Designing a nanobody against an HPt domain-containing protein from Ruegeria

A helical protein surface poses an awkward chemical problem. Its backbone hydrogen bonds are mostly spoken for, and its greasy side chains lie among charged ones, so a binder has to cover the former without stranding the latter away from water. Here the target is an HPt domain-containing protein from Ruegeria, possibly just one domain of it, and the binder is a nanobody. Nothing has been tested at the bench: all structures and effects on binding are model predictions.

Target: MTQTPENIQIYERKLQILRQKFIEGLHTRILTLEQYAIEFRTGENNHEVLDAIRRECHKLAGVAASFGFPDIGSRASEIDTAITSGTMTRDGVSESLEDLMNEMEDLLDNAQTNS

Starting nanobody: QVQLVESGGGLVQAGGSLRLSCAASGSTISIYPMGWYRQAPGKQRELVAVITGDGTTFYADSVEGRSTISSDNAKNTVYLQLSSLKPEDTAVYYCNAGRYLGPYTTEVEQYWGQGTQVTVSS

Folding the sequences together gives this model.
């Protein structure tokens, strides 16, 4: 009875489809974060951009670990929390976003070579 | 580690509605794609609905338009609202939490509840 029933395999197949959709969507998430990072570095309306960054990181943190990418999830969660609490410097936000985007790009590169 | 407890099942007339609840403990539901499955006597367990941590949902064709999956992270609970119930919806409904164990594996960590009986009379 510890064997994987057919129903469990059906769930695993659906989870695999959702994971693939997440991976396929990473490029768009990277572009969105890059645009916000540029706006944050160059603009004077930092409150709106910070909230946009926080919202994207919050969404990413809510899903990345589920699909086996806990490092991405943790970085996104740290950014979300730091913005919410006001504990991160301007340079700290920019550095954390670069680290997050680099890790997302690495995931995409590995997915293309391993899929 | 993670325990899931379903509730809200019972006897209902055809055309009626029920709201099933799945209370989780041992971990937060936000890190798991949460799902509802059902199994009628003599049949295989089938997917009903899934919700992911970012709020994305998926529904089986057999219940699309008649069901809503939702979550309340503050209560660590996932819900399945069923409406326009039919006798063929009679089944034990199970809650499931599952996630991948790493970035380059197909292995999943998953947990199941004990199930709650839904019986739809004509």
């Amino acid at each position: 009875m510890t064997q994987t029933p057919e129903n469990i395999q059906i769930y695993e197949r659906k989870l695999q489809i959702l994971r693939q959709k997440f991976i396929e969507g990473l490029h768009t998430r990277i572009l969105t974060l890059e645009q916000y990072a540029i706006e944050f570095r160059t603009g004077e309306n930092n409150h709106e951009v910070l909230d946009a960054i926080r919202r994207e990181c919050h969404k990413l943190a809510g899903v990345a670990a589920s699909f086996g990418f806990p490092d991405i999830g943790s970085r996104a969660s740290e950014i979300d929390t730091a913005i919410t609490s006001g504990t991160m410097t301007r340079d700290g936000v920019s550095e954390s976003l670069e680290d997050l985007m680099n890790e997302m790009e690495d995931l995409l590169d590995n997915a293309q070579t391993n899929s | 580690q993670v325990q899931l407890v379903e509730s809200g099942g019972g006897l209902v007339q055809a055309g009626g509605s029920l709201r099933l609840s799945c209370a989780a403990s041992g971990s937060t539901i936000s890190i798991y794609p949460m799902g509802w499955y059902r199994q009628a006597p003599g049949k295989q367990r089938e997917l009903v609905a899934v919700i992911t941590g970012d709020g994305t949902t998926f529904y089986a064709d057999s219940v699309e338009g008649r069901s809503t999956i939702s979550s309340d992270n503050a209560k660590n609970t996932v819900y399945l609202q069923l409406s326009s119930l039919k006798p063929e919806d009679t089944a034990v409904y199970y809650c499931n939490a599952g996630r991948y164990l790493g970035p380059y594996t197909t292995e999943v960590e998953q947990y199941w509840g004990q199930g709650t009986q839904v019986t739809v009379s004509s």

Numbering runs sequentially along each chain, not by an antibody scheme. Every change is in the nanobody, and each mutant is made from, and compared with, the best design so far, which I call the parent.

Mutant 1. G102S and T105I both sit in CDR3. The starting design has no reliable placement on the target, so neither old residue has known contacts. The pair is predicted to harm binding. The mutant cannot be placed either, which leaves the loss unexplained.

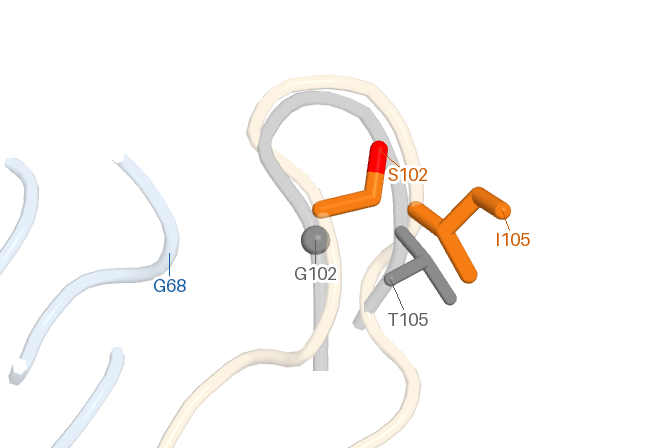
G102S and T105I with target Gly68; in the close-ups, old side chains are gray, new ones orange and target residues blue. Throughout, dashed lines are the polar contacts of just the one model drawn; the text goes by what most predictions agree on, which may be fewer bonds.

Mutant 2. G53E and F58R in CDR2 come with Y100E in CDR3, again with no known contacts to lose. This mutant is predicted to bind less strongly than the parent. Its docking stays uncertain, though trading two aromatic rings for charges plausibly removes useful nonpolar surface.

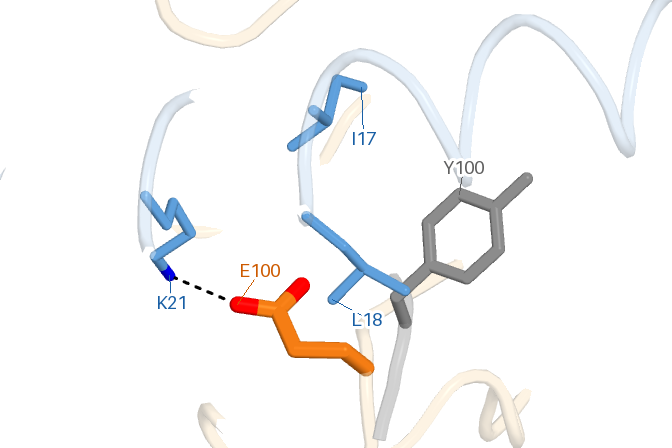
Y100E near target Ile17, Leu18 and Lys21, with the old binder laid onto the new pose.

Mutant 3. G53P in CDR2 and Y100F in CDR3 also replace residues without assigned contacts. The modelled interaction gains strength, and this becomes the parent. A well-defined complex now appears. Pro53 rests on target Gly62, Val63 and Ser66. Phe100 lies against target Leu15, Gln16, Arg19 and Phe67, and makes a backbone-to-backbone hydrogen bond with Ser66. Proline may stiffen CDR2, and losing the tyrosine hydroxyl may make the ring easier to bury, but the credit cannot be divided.

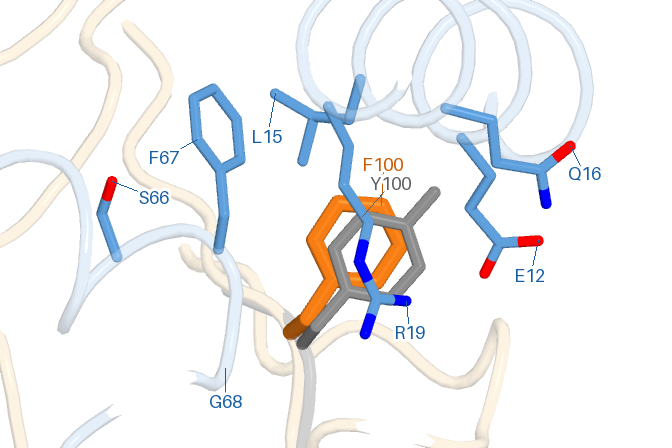
Y100F with target Leu15, Gln16, Arg19, Ser66 and Phe67.

Mutant 4. V50S alters a CDR2 residue touching target Leu18, F100W enlarges the ring beside Leu15 and Phe67, and Y104D replaces a hydrogen-bond partner of target Asn110. Given these changes, the model expects diminished binding. The complex is no longer well defined. Tryptophan may be too bulky, or the other two changes may cost more.

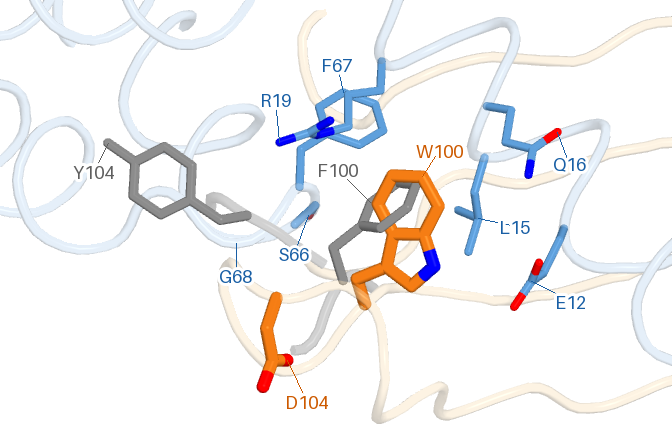
F100W and Y104D, with target Leu15, Arg19 and Phe67 among the residues drawn.

Mutant 5. V50G strips the side chain touching target Leu18, while P53I replaces the ring on Gly62, Val63 and Ser66. Predicted binding drops sharply, and no dependable pose remains. Both changes free the backbone, so CDR2 may lose its shape along with some packing.

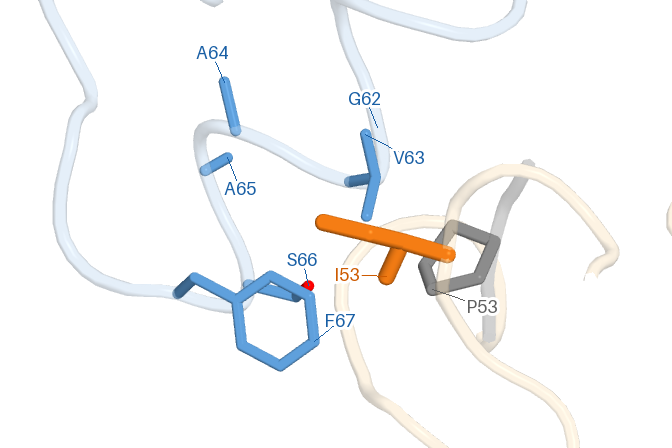
P53I laid onto the earlier design's pose, near target Gly62, Val63 and Ser66.

Mutant 6. I31Y changes a CDR1 residue that grazes target Gly62 and Ser66, and P53Y changes the proline on that same patch. The computed result is weaker binding, with uncertain docking. Two large rings could crowd a surface where small target residues allow a close approach.

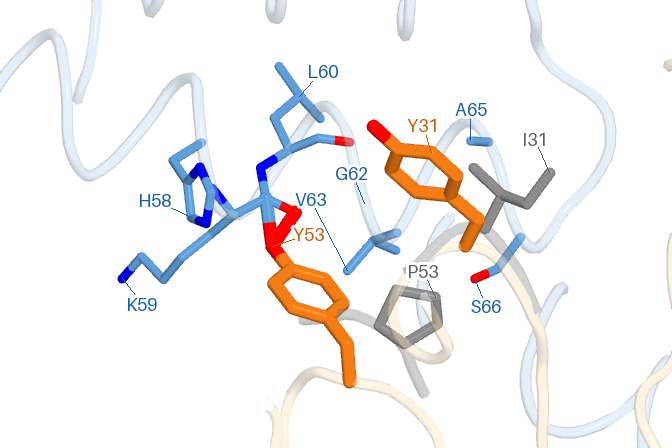
P53Y and I31Y with target Lys59, Gly62, Val63 and Ser66.

Mutant 7. In CDR3, A97L enlarges a residue that just brushes target Tyr11, and F100D replaces the ring against Leu15, Gln16, Arg19 and Phe67. Together they are predicted to be very harmful to binding. The model cannot settle on a pose. Even with Arg19 nearby, aspartate is probably a poor cover for leucine and phenylalanine.

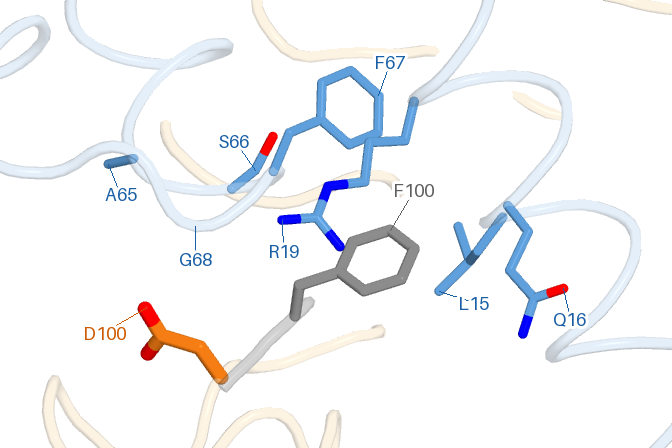
F100D laid onto the earlier design's pose, near target Leu15, Arg19 and Phe67.

Mutant 8. P53M replaces the proline on target Gly62, Val63 and Ser66, and T105W replaces a CDR3 residue whose backbone hydrogen-bonds to Arg19. The mutant is expected to bind far less strongly than the parent, and its placement is unreliable. Methionine keeps position 53 greasy but lacks proline's rigidity, while tryptophan may distort CDR3.

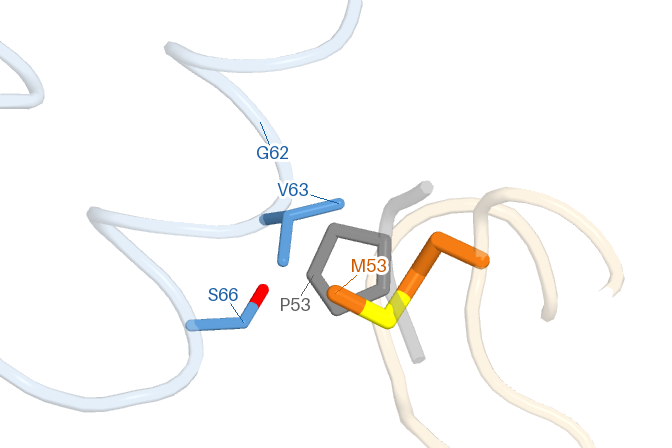
P53M with target Gly62, Val63 and Ser66.

Mutant 9. The changes are D54E, P103A and V108D. Asp54 in CDR2 forms a salt bridge with target Arg29 and touches Lys59 and Val63. In CDR3, Pro103 meets target Phe69 and bonds to Arg19 through its backbone, while Val108 contacts Glu12 and Leu15. The modelled interaction loses much of its strength, and no clear pose survives. Placing an acid beside Glu12 is one suspect, though a lengthened salt-bridge partner or a looser loop could also matter.

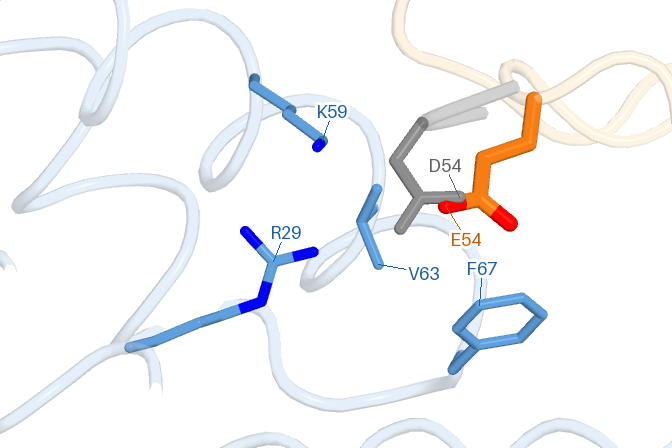
D54E with target Arg29, Lys59, Val63 and Phe67.

Mutant 10. P33S replaces a CDR1 residue on target Leu15 and Ser66, P53N the proline on Gly62, Val63 and Ser66, and G102E a glycine whose backbone bonds to Arg19. The model expects diminished binding and gives no trustworthy complex. Two nonpolar contacts turn polar, and the CDR3 turn may need glycine's flexibility.

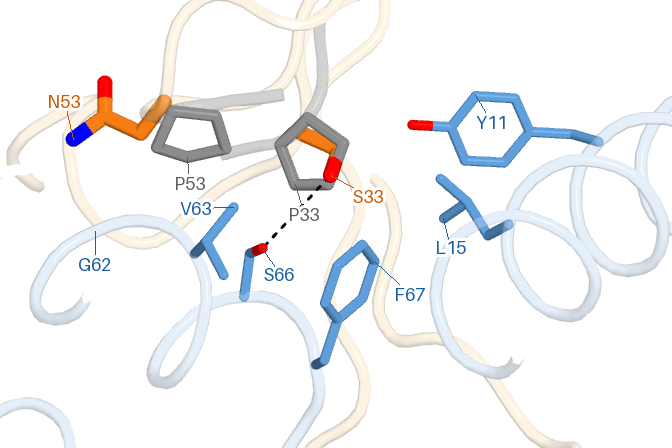
P33S and P53N with target Leu15, Gly62, Val63 and Ser66.

Mutant 11. G98P and P103G move a proline within CDR3. The Gly98 backbone hydrogen-bonds to target Tyr11, and Pro103 engages Arg19 and Phe69. Predicted binding falls steeply, with the docking unresolved. Stiffening one point and loosening another probably reshapes the loop.

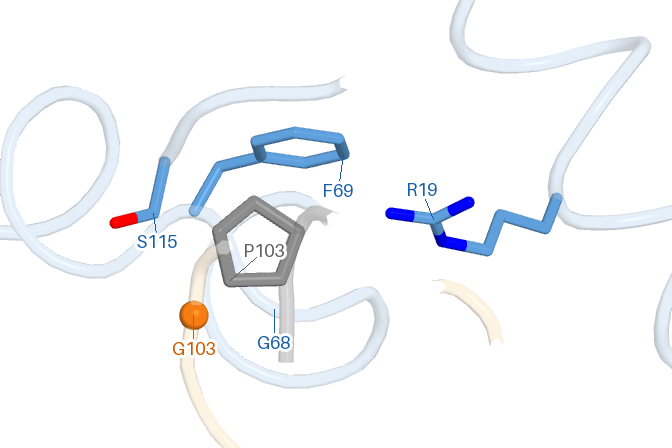
P103G with target Arg19, Gly68 and Phe69.

Mutant 12. P33V changes the contact with target Leu15 and Ser66, and F100E the ring against Leu15, Gln16, Arg19 and Phe67. Computed binding is much weaker, and no pose is convincing. Every mutant with an acid at position 100 has fared worse, which suggests a nonpolar site, although each carries other changes too.

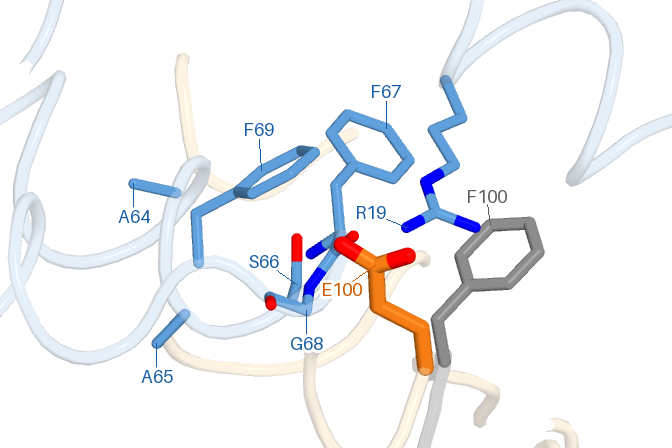
F100E laid onto the earlier design's pose, near target Arg19, Ser66 and Phe67.

Mutant 13. F58D replaces a CDR2 ring lying on target Lys14, while A97E and Q110R alter CDR3 residues that touch Tyr11, the former only lightly. The combination is predicted to do severe harm to binding, and the nanobody loses its defined position. Three new charges may be costly to bury. A possible Asp58 pairing with Lys14 does not rescue the mutant.

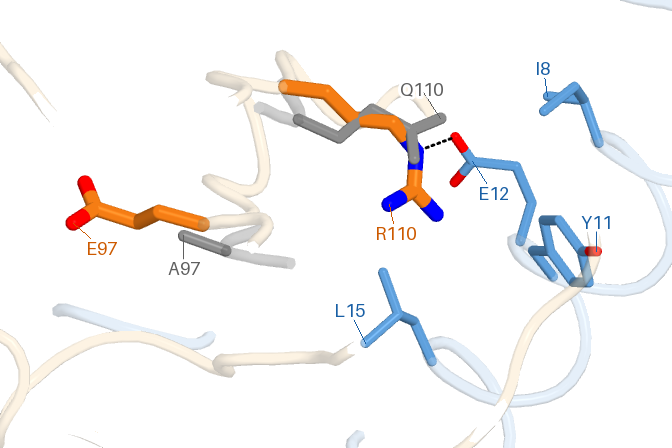
Q110R and A97E with target Ile8, Tyr11, Glu12 and Leu15.

Mutant 14. The changes are Y32F, G98S and V108L. Tyr32 in CDR1 grazes target Ser66, the Gly98 backbone bonds to Tyr11, and Val108 touches Glu12 and Leu15. This mutant is predicted to bind more strongly than the parent and takes its place. Phe32 still only grazes Ser66, Ser98 has no steady contact, and Leu108 touches just Glu12. Elsewhere, binder Ile31 gains target Ala65, Gln44 gains Pro5, and Tyr37 moves from Tyr11 to Ile8, while Leu47 and Val50 lose Lys14 and Leu18. These contacts do not readily explain the gain.

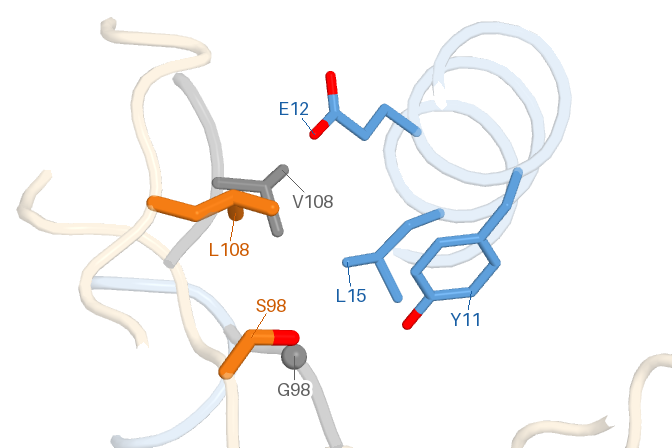
V108L and G98S with target Tyr11, Glu12 and Leu15.

Mutant 15. I31T and P33L are both in CDR1, where Ile31 touches target Ala65 and Pro33 touches Leu15 and Ser66. The modelled interaction gains greatly in strength, making this the parent. Thr31 keeps Ala65 and adds a backbone-to-backbone hydrogen bond with Ser66. Leu33 keeps both of proline's partners and also reaches Phe67. Binder Tyr37 returns from target Ile8 to Tyr11, Val50 picks up Leu15 and Pro53 regains Val63, while Gln44 leaves Pro5 and Leu47 loses a backbone bond to Asn7. Leucine probably fills out the hydrophobic patch as the loop settles against Ser66, but neither change is tested alone.

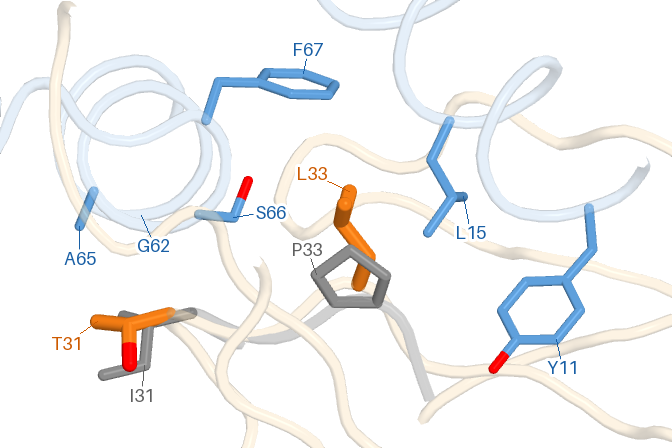
P33L and I31T with target Leu15, Ala65, Ser66 and Phe67.

Mutant 16. L33Y replaces the leucine on target Leu15, Ser66 and Phe67, and Q110W a glutamine that skims Tyr11 and Glu12. The model expects greatly diminished binding. Tyr33 keeps Leu15 and Ser66, even hydrogen-bonding to the latter, but loses Phe67. Trp110 lies on target Ile8 and Glu12. Binder Tyr37 slips back to Ile8, Val50 trades Leu15 for Tyr11, Gln44 regains Pro5, and Pro53 loses Val63. The larger rings seem to shift the nanobody, and one new hydrogen bond does not make up for it.

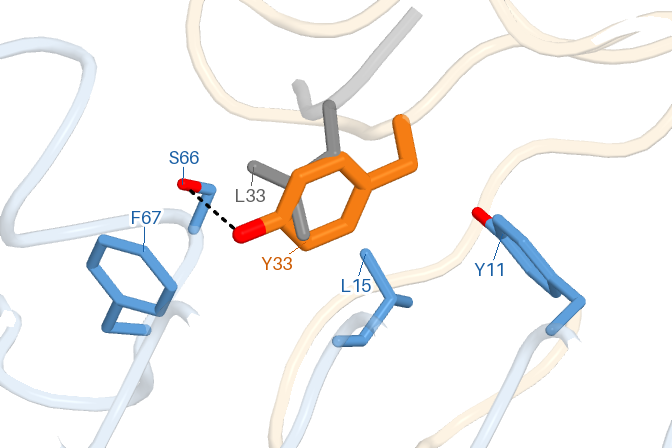
L33Y with target Tyr11, Leu15, Ser66 and Phe67.

The best design is mutant 15, which carries I31T, Y32F, P33L, G53P, G98S, Y100F and V108L. It has a confidently modelled interface and is predicted to bind far better than the start.

Final nanobody: QVQLVESGGGLVQAGGSLRLSCAASGSTISTFLMGWYRQAPGKQRELVAVITPDGTTFYADSVEGRSTISSDNAKNTVYLQLSSLKPEDTAVYYCNASRFLGPYTTELEQYWGQGTQVTVSS

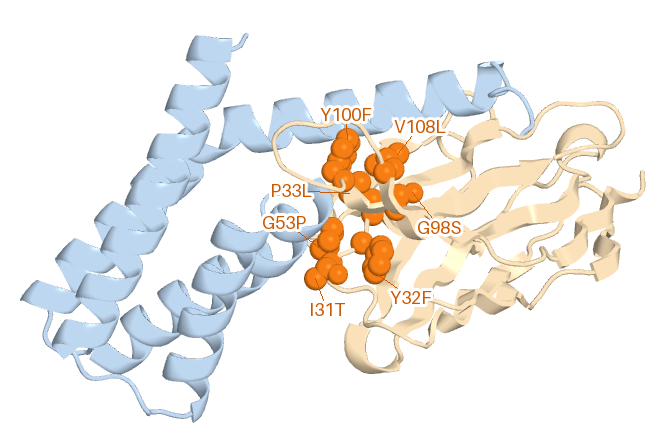
The whole final complex, with the target pale blue, the binder pale orange and side chains that differ from the start as orange spheres.

So what does this target want? Every mutant combines changes, so individual preferences are inferences. The predictions favor nonpolar cover for target Leu15 and Phe67, supplied by binder Leu33 and Phe100, with Val50 and Leu108 also on Leu15. They favor a compact, rigid Pro53 against target Gly62, Val63 and Ser66, next to Asp54 for the salt bridge with Arg29.

Much of the polar recognition uses the binder's backbone, so loop shape matters. Thr31 and Phe100 bond to target Ser66, and Gly102, Pro103 and Thr105 bond to Arg19. Around the edge, binder Tyr104 hydrogen-bonds to target Asn110, Tyr37 and Trp112 rest on Tyr11, and Leu47 and Phe58 lie along Lys14.

The predictions argue against acids at binder positions 100 and 108, new charges beside target Tyr11, replacing Pro53 or Pro103, and bulkier rings at 33, 100 or 110.